Scientist: The target is a phage gp6-like head-tail connector protein from Desulfosporosinus: MGLLTPQEAADMLRLPDPADYPQLNILLPFVEDFIKTATGHDWASDLTIDPTAKMLAATLAVRWFDDPAQMGNIPGNDIGVKSLIGQLHAKALGMLVV

The starting nanobody, numbered sequentially, is: EVQLVESGGGLVQAGGSLRLSCVASGIPISKLILAWYRQPPGNERDWVATIIRDNLYYADSVKGRFTVSRDNAKNTLYLQMNSLEPEDTATYYCWDLQRKIWGQGTLVTVSS

A model of the two together, with the target as the first chain:
């Protein structure tokens, strides 16, 4: 029940076999939790995964796999990631309208 | 160094179609993960569409109307835009997800 499966992550990172990259077992849950905290909704728990959430997860996984020292860090000038977060935050706020 | 150049923007009437191109240089596009974003006048850049290997991802606002694709031989990412609406008016940008590099943008104006 994740935004990205280990196989999806390995495919986009061009890794031959996710089983050979145990760091994915730390990275992928971290990415999911980061997105939940940043946007206010647990996107990994949805029945149908929102494509914007999947795109944000893919972006962070690619970057933080390449540079683990930056895990949890979104540079202030990162318009692309900030846009994805903003779109998901707006969606999460819309879910609270009851 | 990676450079991205968008083209194909222009003026089109509502209901029309347009195909945008993003030509990458400096590295084969097969080694890039590129996304389409757009910036409506006076607004922030919004994500539109991405292709990652064989998987296609679309923002809800464009799903069913836009198609992202790439041609590795031409080192080009495409955005086919159909059933255009005035709210699709924006400058469209290509973004390298890993290197955080943007193209210069191509303006699409959809008139009613």
């Amino acid at each position: 029940m994740g935004l990205l499966t280990p196989q999806e992550a390995a495919d986009m990172l061009r890794l031959p076999d996710p089983a050979d990259y145990p760091q994915l077992n730390i990275l992928l849950p971290f990415v999911e939790d980061f997105i939940k905290t940043a946007t206010g909704h647990d996107w990994a728990s949805d029945l149908t995964i929102d494509p914007t959430a999947k795109m944000l997860a893919a972006t962070l996984a690619v970057r933080w796999f390449d540079d683990p020292a930056q895990m949890g860090n979104i540079p202030g000038n990162d318009i692309g990631v900030k846009s994805l977060i903003g779109q998901l935050h707006a969606k999460a706020l819309g879910m609270l309208v009851v | 160094e990676v450079q991205l150049v968008e083209s194909g923007g222009g003026l089109v009437q509502a209901g029309g179609s347009l195909r945008l191109s993003c030509v990458a240089s400096g590295i084969p596009i097969s080694k890039l993960i590129l996304a389409w974003y757009r910036q409506p006048p006076g607004n922030e850049r919004d994500w539109v569409a991405t292709i990652i290997r064989d998987n296609l991802y679309y923002a809800d606002s464009v799903k069913g109307r836009f198609t992202v694709s790439r041609d590795n031989a031409k080192n080009t990412l495409y955005l086919q835009m159909n059933s255009l609406e005035p709210e699709d008016t924006a400058t469209y940008y290509c973004w390298d997800l890993q290197r955080k590099i943007w193209g210069q943008g191509t303006l699409v104006t959809v008139s009613s």

Colleague: None of these binders has been made or tested, so all structures and binding effects are predictions.

Scientist: What do Thr50Ser and Arg53His, in the binder's CDR2, do together?

Colleague: The pair is predicted to bind better and becomes the template. Ser50 keeps threonine's contact with target Met55. Arg53 hydrogen-bonds to the target's Asp11 backbone but sits near the similarly positive Arg14, whereas His53 hydrogen-bonds to Arg14 and the Met12 backbone. Relieving that repulsion may help, though neither mutation is isolated.

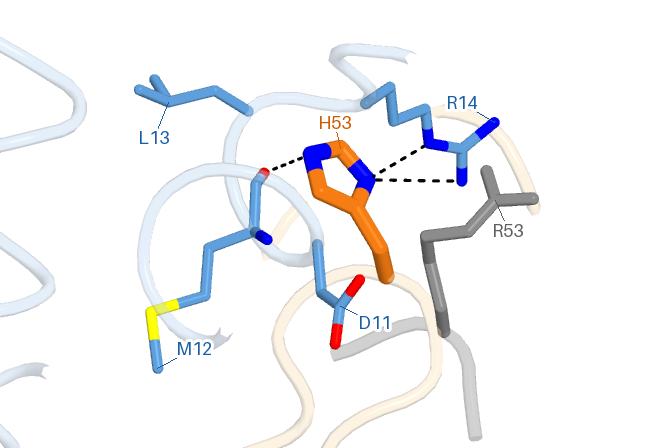
Arg53His by target Asp11, Met12 and Arg14, with the old binder laid onto the new pose (old side chain gray, new orange, target blue). These views use one predicted model apiece and draw its polar contacts as dashes; the discussion ignores those that don't recur across predictions.

Scientist: What about Ile52Leu, also in CDR2?

Colleague: It is predicted to bind worse. Leucine keeps isoleucine's contacts with target Met12 and Met55 and adds Ala58, so lost contacts don't explain it. Isoleucine's shape may simply fit better.

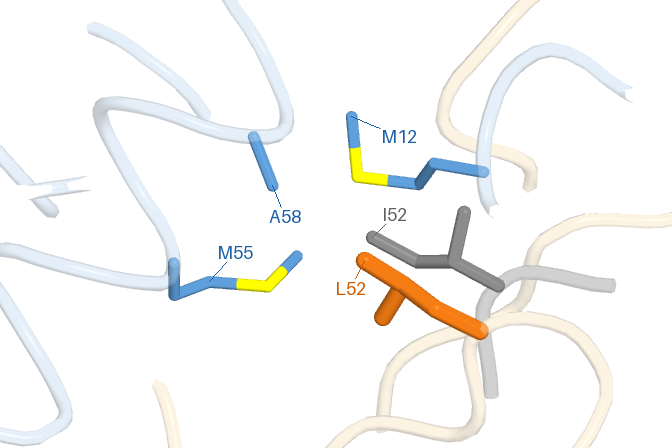
Ile52Leu by target Met12, Met55 and Ala58.

Scientist: And Ile52Val?

Colleague: That is predicted to bind far worse, with no reliable pose. Valine is one carbon smaller and may fill the space by the target's methionines less well.

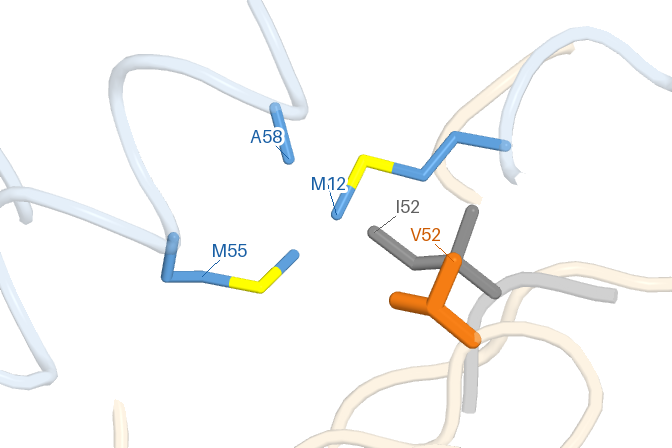
Ile52Val by target Met12, Met55 and Ala58.

Scientist: How does Tyr58Leu in CDR2 fare with Leu97Asn in CDR3?

Colleague: This step is predicted to bind much worse, and its placement is uncertain. Tyr58 only grazes target Pro51, while Leu97 rests against target Thr59 and Val62, its backbone hydrogen-bonding to Arg63. Polar asparagine plausibly suits that spot poorly, but either mutation could contribute.

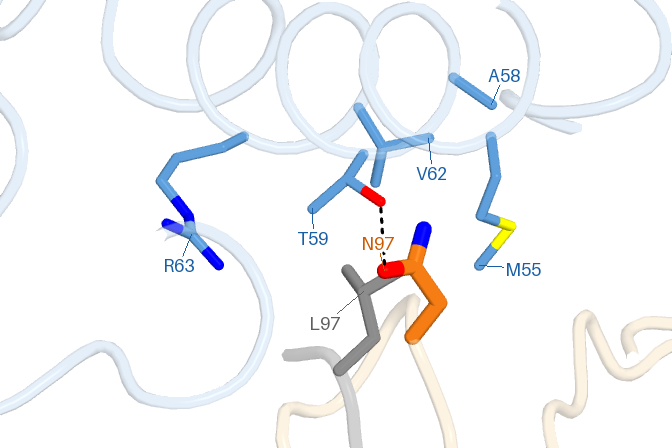
Leu97Asn by target Thr59, Val62 and Arg63.

Scientist: What happens with Tyr57Arg in CDR2?

Colleague: The variant is predicted to bind far worse. Tyrosine lies against target Met12 and Lys54. With arginine, the binder adopts a different pose, where Arg57 touches target Pro29 and forms a salt bridge with Asp33. A positive charge beside Lys54 may disfavor the original arrangement.

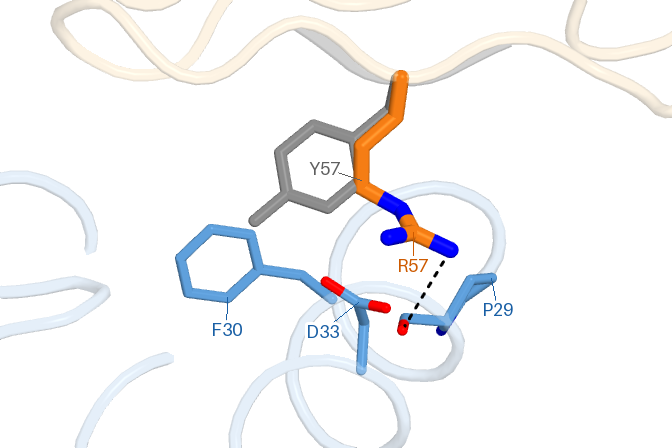
Tyr57Arg by target Pro29, Phe30 and Asp33, with the old binder laid onto the new pose.

Scientist: And Leu34Val in CDR1 with Asn55Phe in CDR2?

Colleague: Together they are predicted to bind much worse, without a dependable pose. Leu34 has no consistent target contact and Asn55 only brushes target Asp11 and Met12, so the contacts leave this unexplained.

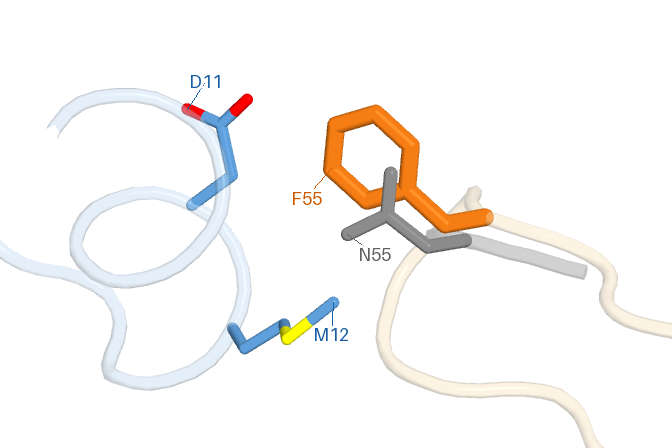
Asn55Phe by target Asp11 and Met12, with the variant laid onto the earlier pose.

Scientist: What does Trp95Leu do in CDR3?

Colleague: It is predicted to bind far worse, and no convincing complex emerges. Tryptophan lies against target Arg63 and Gly80. Glycine leaves backbone exposed for a flat ring to cover, which leucine probably cannot do as well.

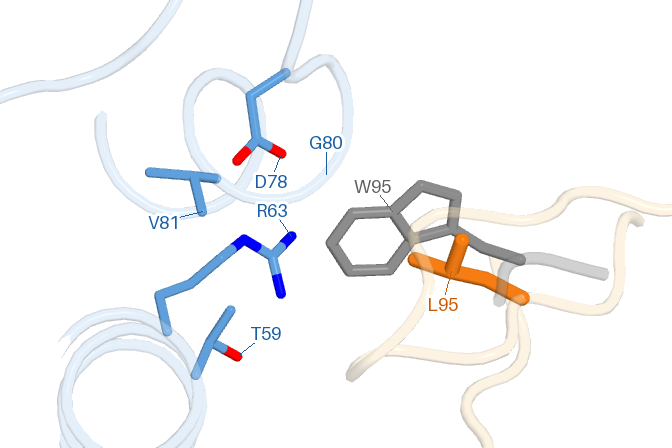
Trp95Leu by target Arg63 and Gly80.

Scientist: How about Leu97Lys with Lys100Asn, both in CDR3?

Colleague: Again the binder is predicted to bind far worse, with no trustworthy pose. Lys97 would bring positive charge near target Arg63, and Asn100 cannot keep Lys100's salt bridge with target Asp78. Either could matter.

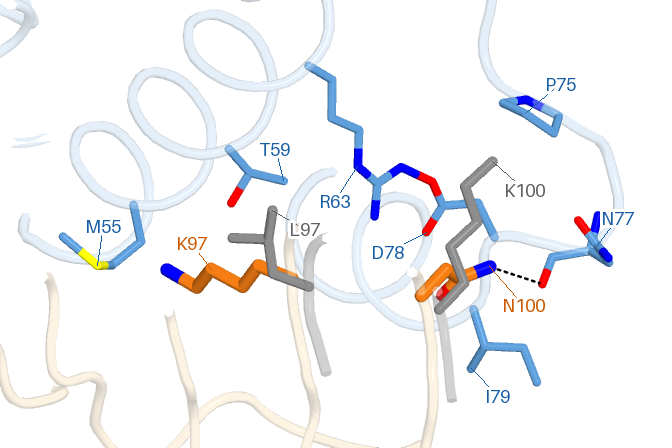
Leu97Lys and Lys100Asn by target Thr59, Arg63 and Asp78.

Scientist: What comes of Ile33Leu in CDR1?

Colleague: This one is predicted to bind better, so it joins Ser50 and His53 in the template. Isoleucine hardly reaches target Val62, whereas leucine, branching farther from the backbone, settles against it. That hydrophobic contact seems to outweigh losses elsewhere, including the salt bridge from binder Lys100 to target Asp78.

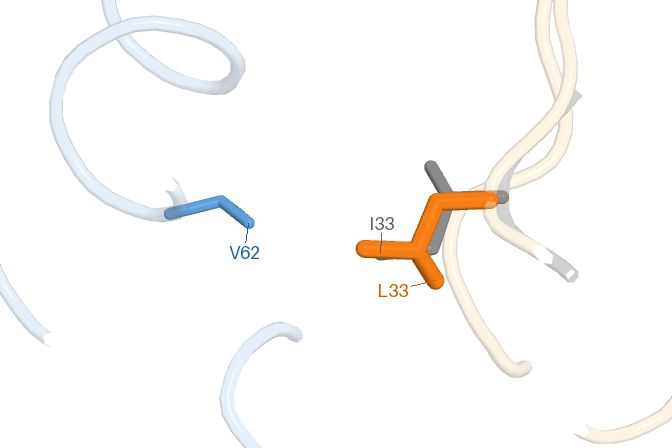
Ile33Leu by target Val62.

Scientist: And Ser30Leu in CDR1 with Leu97Tyr?

Colleague: The combination is predicted to bind much worse and has no well-defined pose. Ser30 only skims target Arg14, while tyrosine may crowd Leu97's place by target Thr59 and Val62. This step cannot separate the effects.

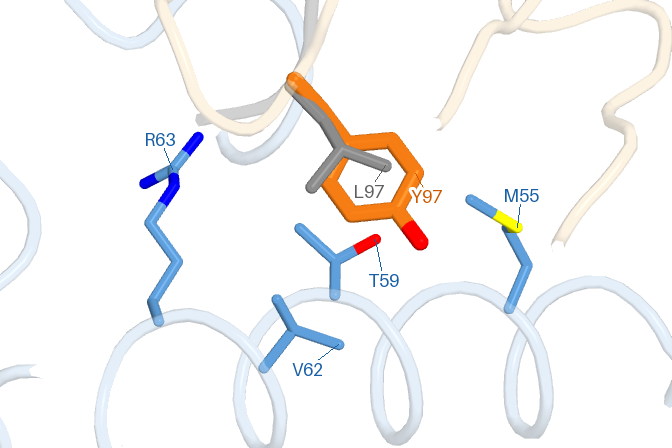
Leu97Tyr by target Thr59, Val62 and Arg63.

Scientist: What about His53Asp?

Colleague: With aspartate, it is predicted to bind worse. Histidine's hydrogen bonds to target Arg14 and the Met12 backbone disappear. Rather than pairing with Arg14, Asp53 sits against target Asp11, where the negative charges may repel.

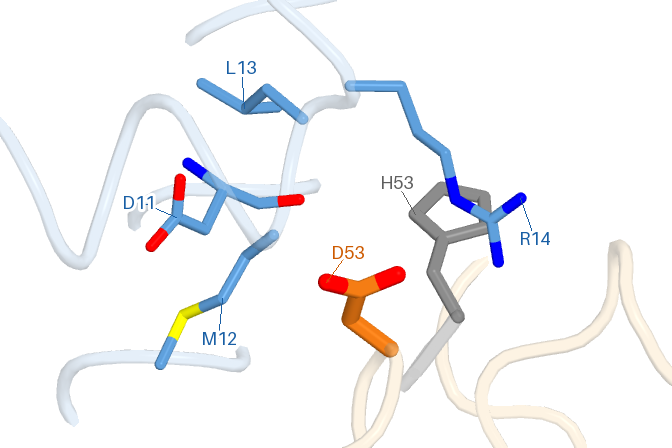
His53Asp by target Asp11, Met12 and Arg14.

Scientist: How does Ile52Val fare now that Leu33 is present?

Colleague: It is predicted to bind worse, though less severely than before. A pose holds this time, and valine touches target Met12 as isoleucine does. The contacts show no clear cause, but both substitutes suggest that isoleucine's size and branching matter.

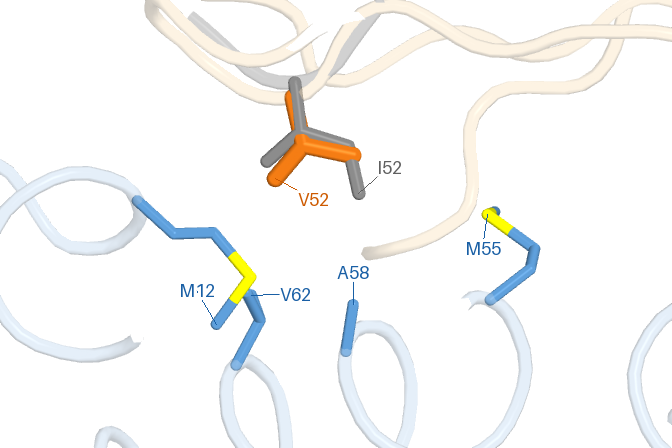
Ile52Val by target Met12, Met55 and Val62.

Scientist: And His53Gly with Tyr57His?

Colleague: The pair is predicted to bind about the same, so the template stays. Gly53 gives up histidine's hydrogen bonds, while His57 keeps tyrosine's contact with target Lys54. The binder's Ser30 gains a backbone hydrogen bond to target Arg14, which may compensate. Avoiding charge at position 53 may matter more than having histidine.

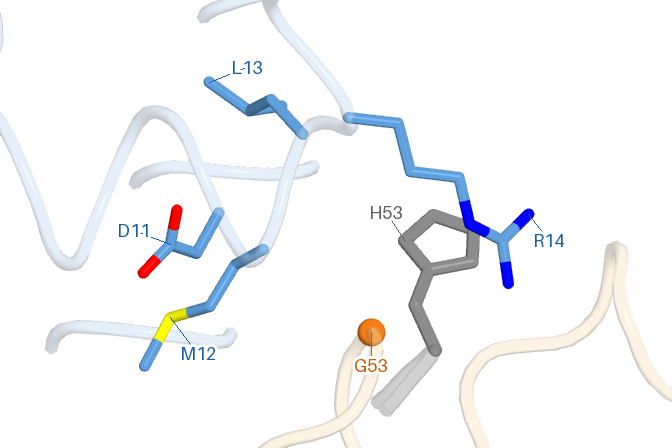
His53Gly by target Asp11, Met12 and Arg14.

Scientist: What does Leu97Phe do?

Colleague: It is predicted to bind far worse. Phenylalanine keeps the target Thr59 contact and the backbone hydrogen bond to Arg63, but trades Val62 for Met55. The ring apparently fits this site less well than leucine.

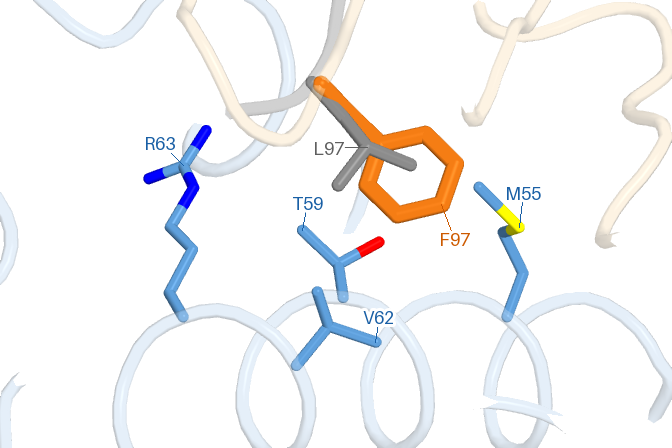
Leu97Phe by target Met55, Thr59, Val62 and Arg63.

Scientist: And Leu97Phe with Ala59Pro, in CDR2?

Colleague: That too is predicted to bind much worse. Ala59 has no regular target contact, and proline merely grazes target Thr52. Phe97 again trades Val62 for Met55, and proline brings no evident rescue.

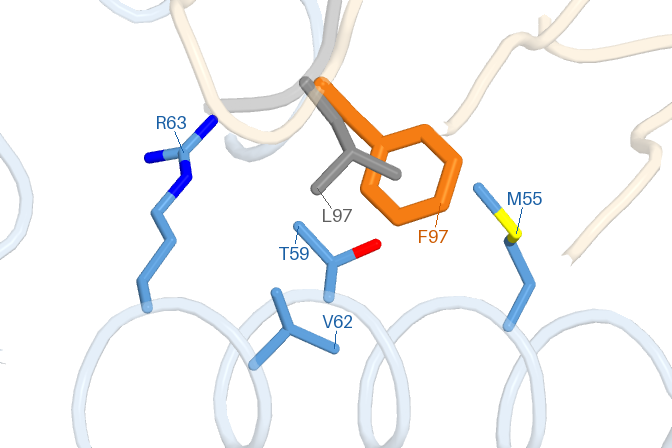
Leu97Phe, in the Ala59Pro variant, by target Met55, Thr59 and Val62.

Scientist: How about Tyr58Ile?

Colleague: It is predicted to bind much like the template, which is kept. Both side chains scarcely reach target Pro51. This tolerance points toward Leu97Asn as the problem in the earlier pairing with Tyr58Leu, without proving it.

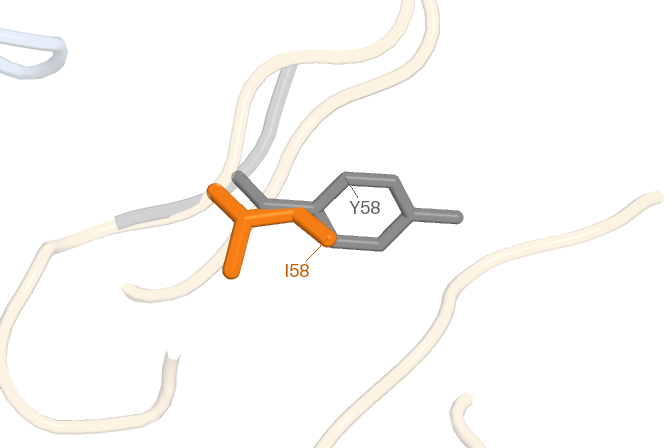
Tyr58Ile, with no target residue close enough to draw.

Scientist: What about Leu97Tyr alone?

Colleague: It is predicted to bind far worse, with no credible pose, so tyrosine needs no help from Ser30Leu to cause a large drop. Like phenylalanine, it is probably the wrong shape for the space by target Thr59 and Val62.

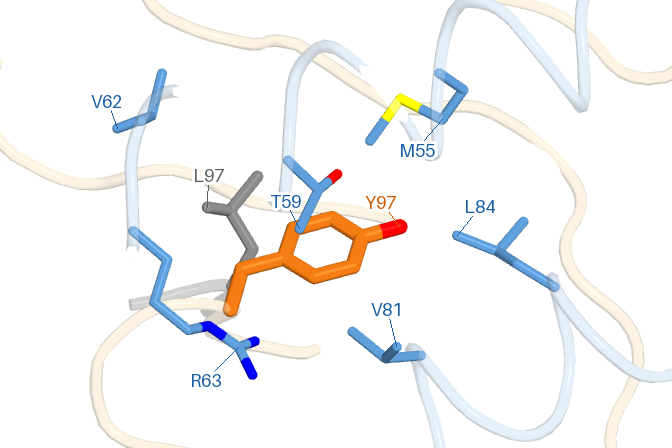
Leu97Tyr by target Met55, Thr59, Val62 and Arg63.

Scientist: Which design comes out best overall?

Colleague: The template carrying Ile33Leu, Thr50Ser and Arg53His. It is predicted to bind better than the start, with moderate confidence in its interface: EVQLVESGGGLVQAGGSLRLSCVASGIPISKLLLAWYRQPPGNERDWVASIIHDNLYYADSVKGRFTVSRDNAKNTLYLQMNSLEPEDTATYYCWDLQRKIWGQGTLVTVSS

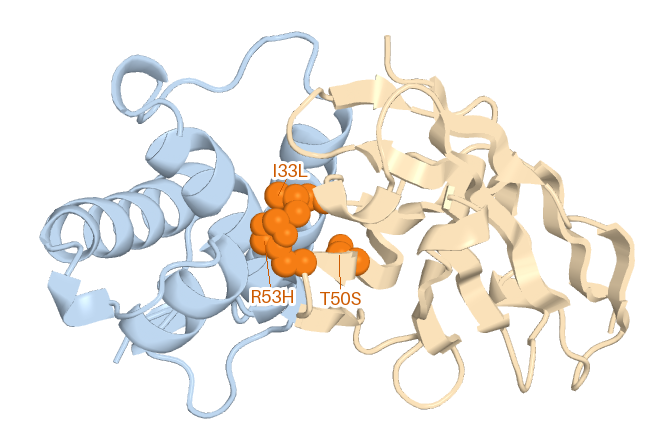
The final complex, with the target pale blue, the binder pale orange and the changed side chains as orange spheres.

Scientist: So what does this target want from a binder?

Colleague: The predictions favor closely fitted hydrophobic side chains against its helices: leucines at binder positions 33 and 97 by target Val62, isoleucine at 52 by Met12, and tryptophan at 95 over Gly80. Position 53, near target Asp11 and Arg14, seems to prefer an uncharged residue. At 57, tyrosine suits target Lys54, and histidine is tolerated alongside Gly53.

The modelled interface also uses binder residues that were never varied. Framework Trp47 covers target Pro51, Thr52, Met55 and Leu84, Tyr37 and Trp102 meet target Gly80, and CDR3's Gln98 hydrogen-bonds to target Asp66.

The predictions argue against aromatic rings at 97, and less directly against polar or charged residues there. They also disfavor arginine at 57, aspartate at 53, leucine at 95, and even the conservative swaps to leucine or valine at 52.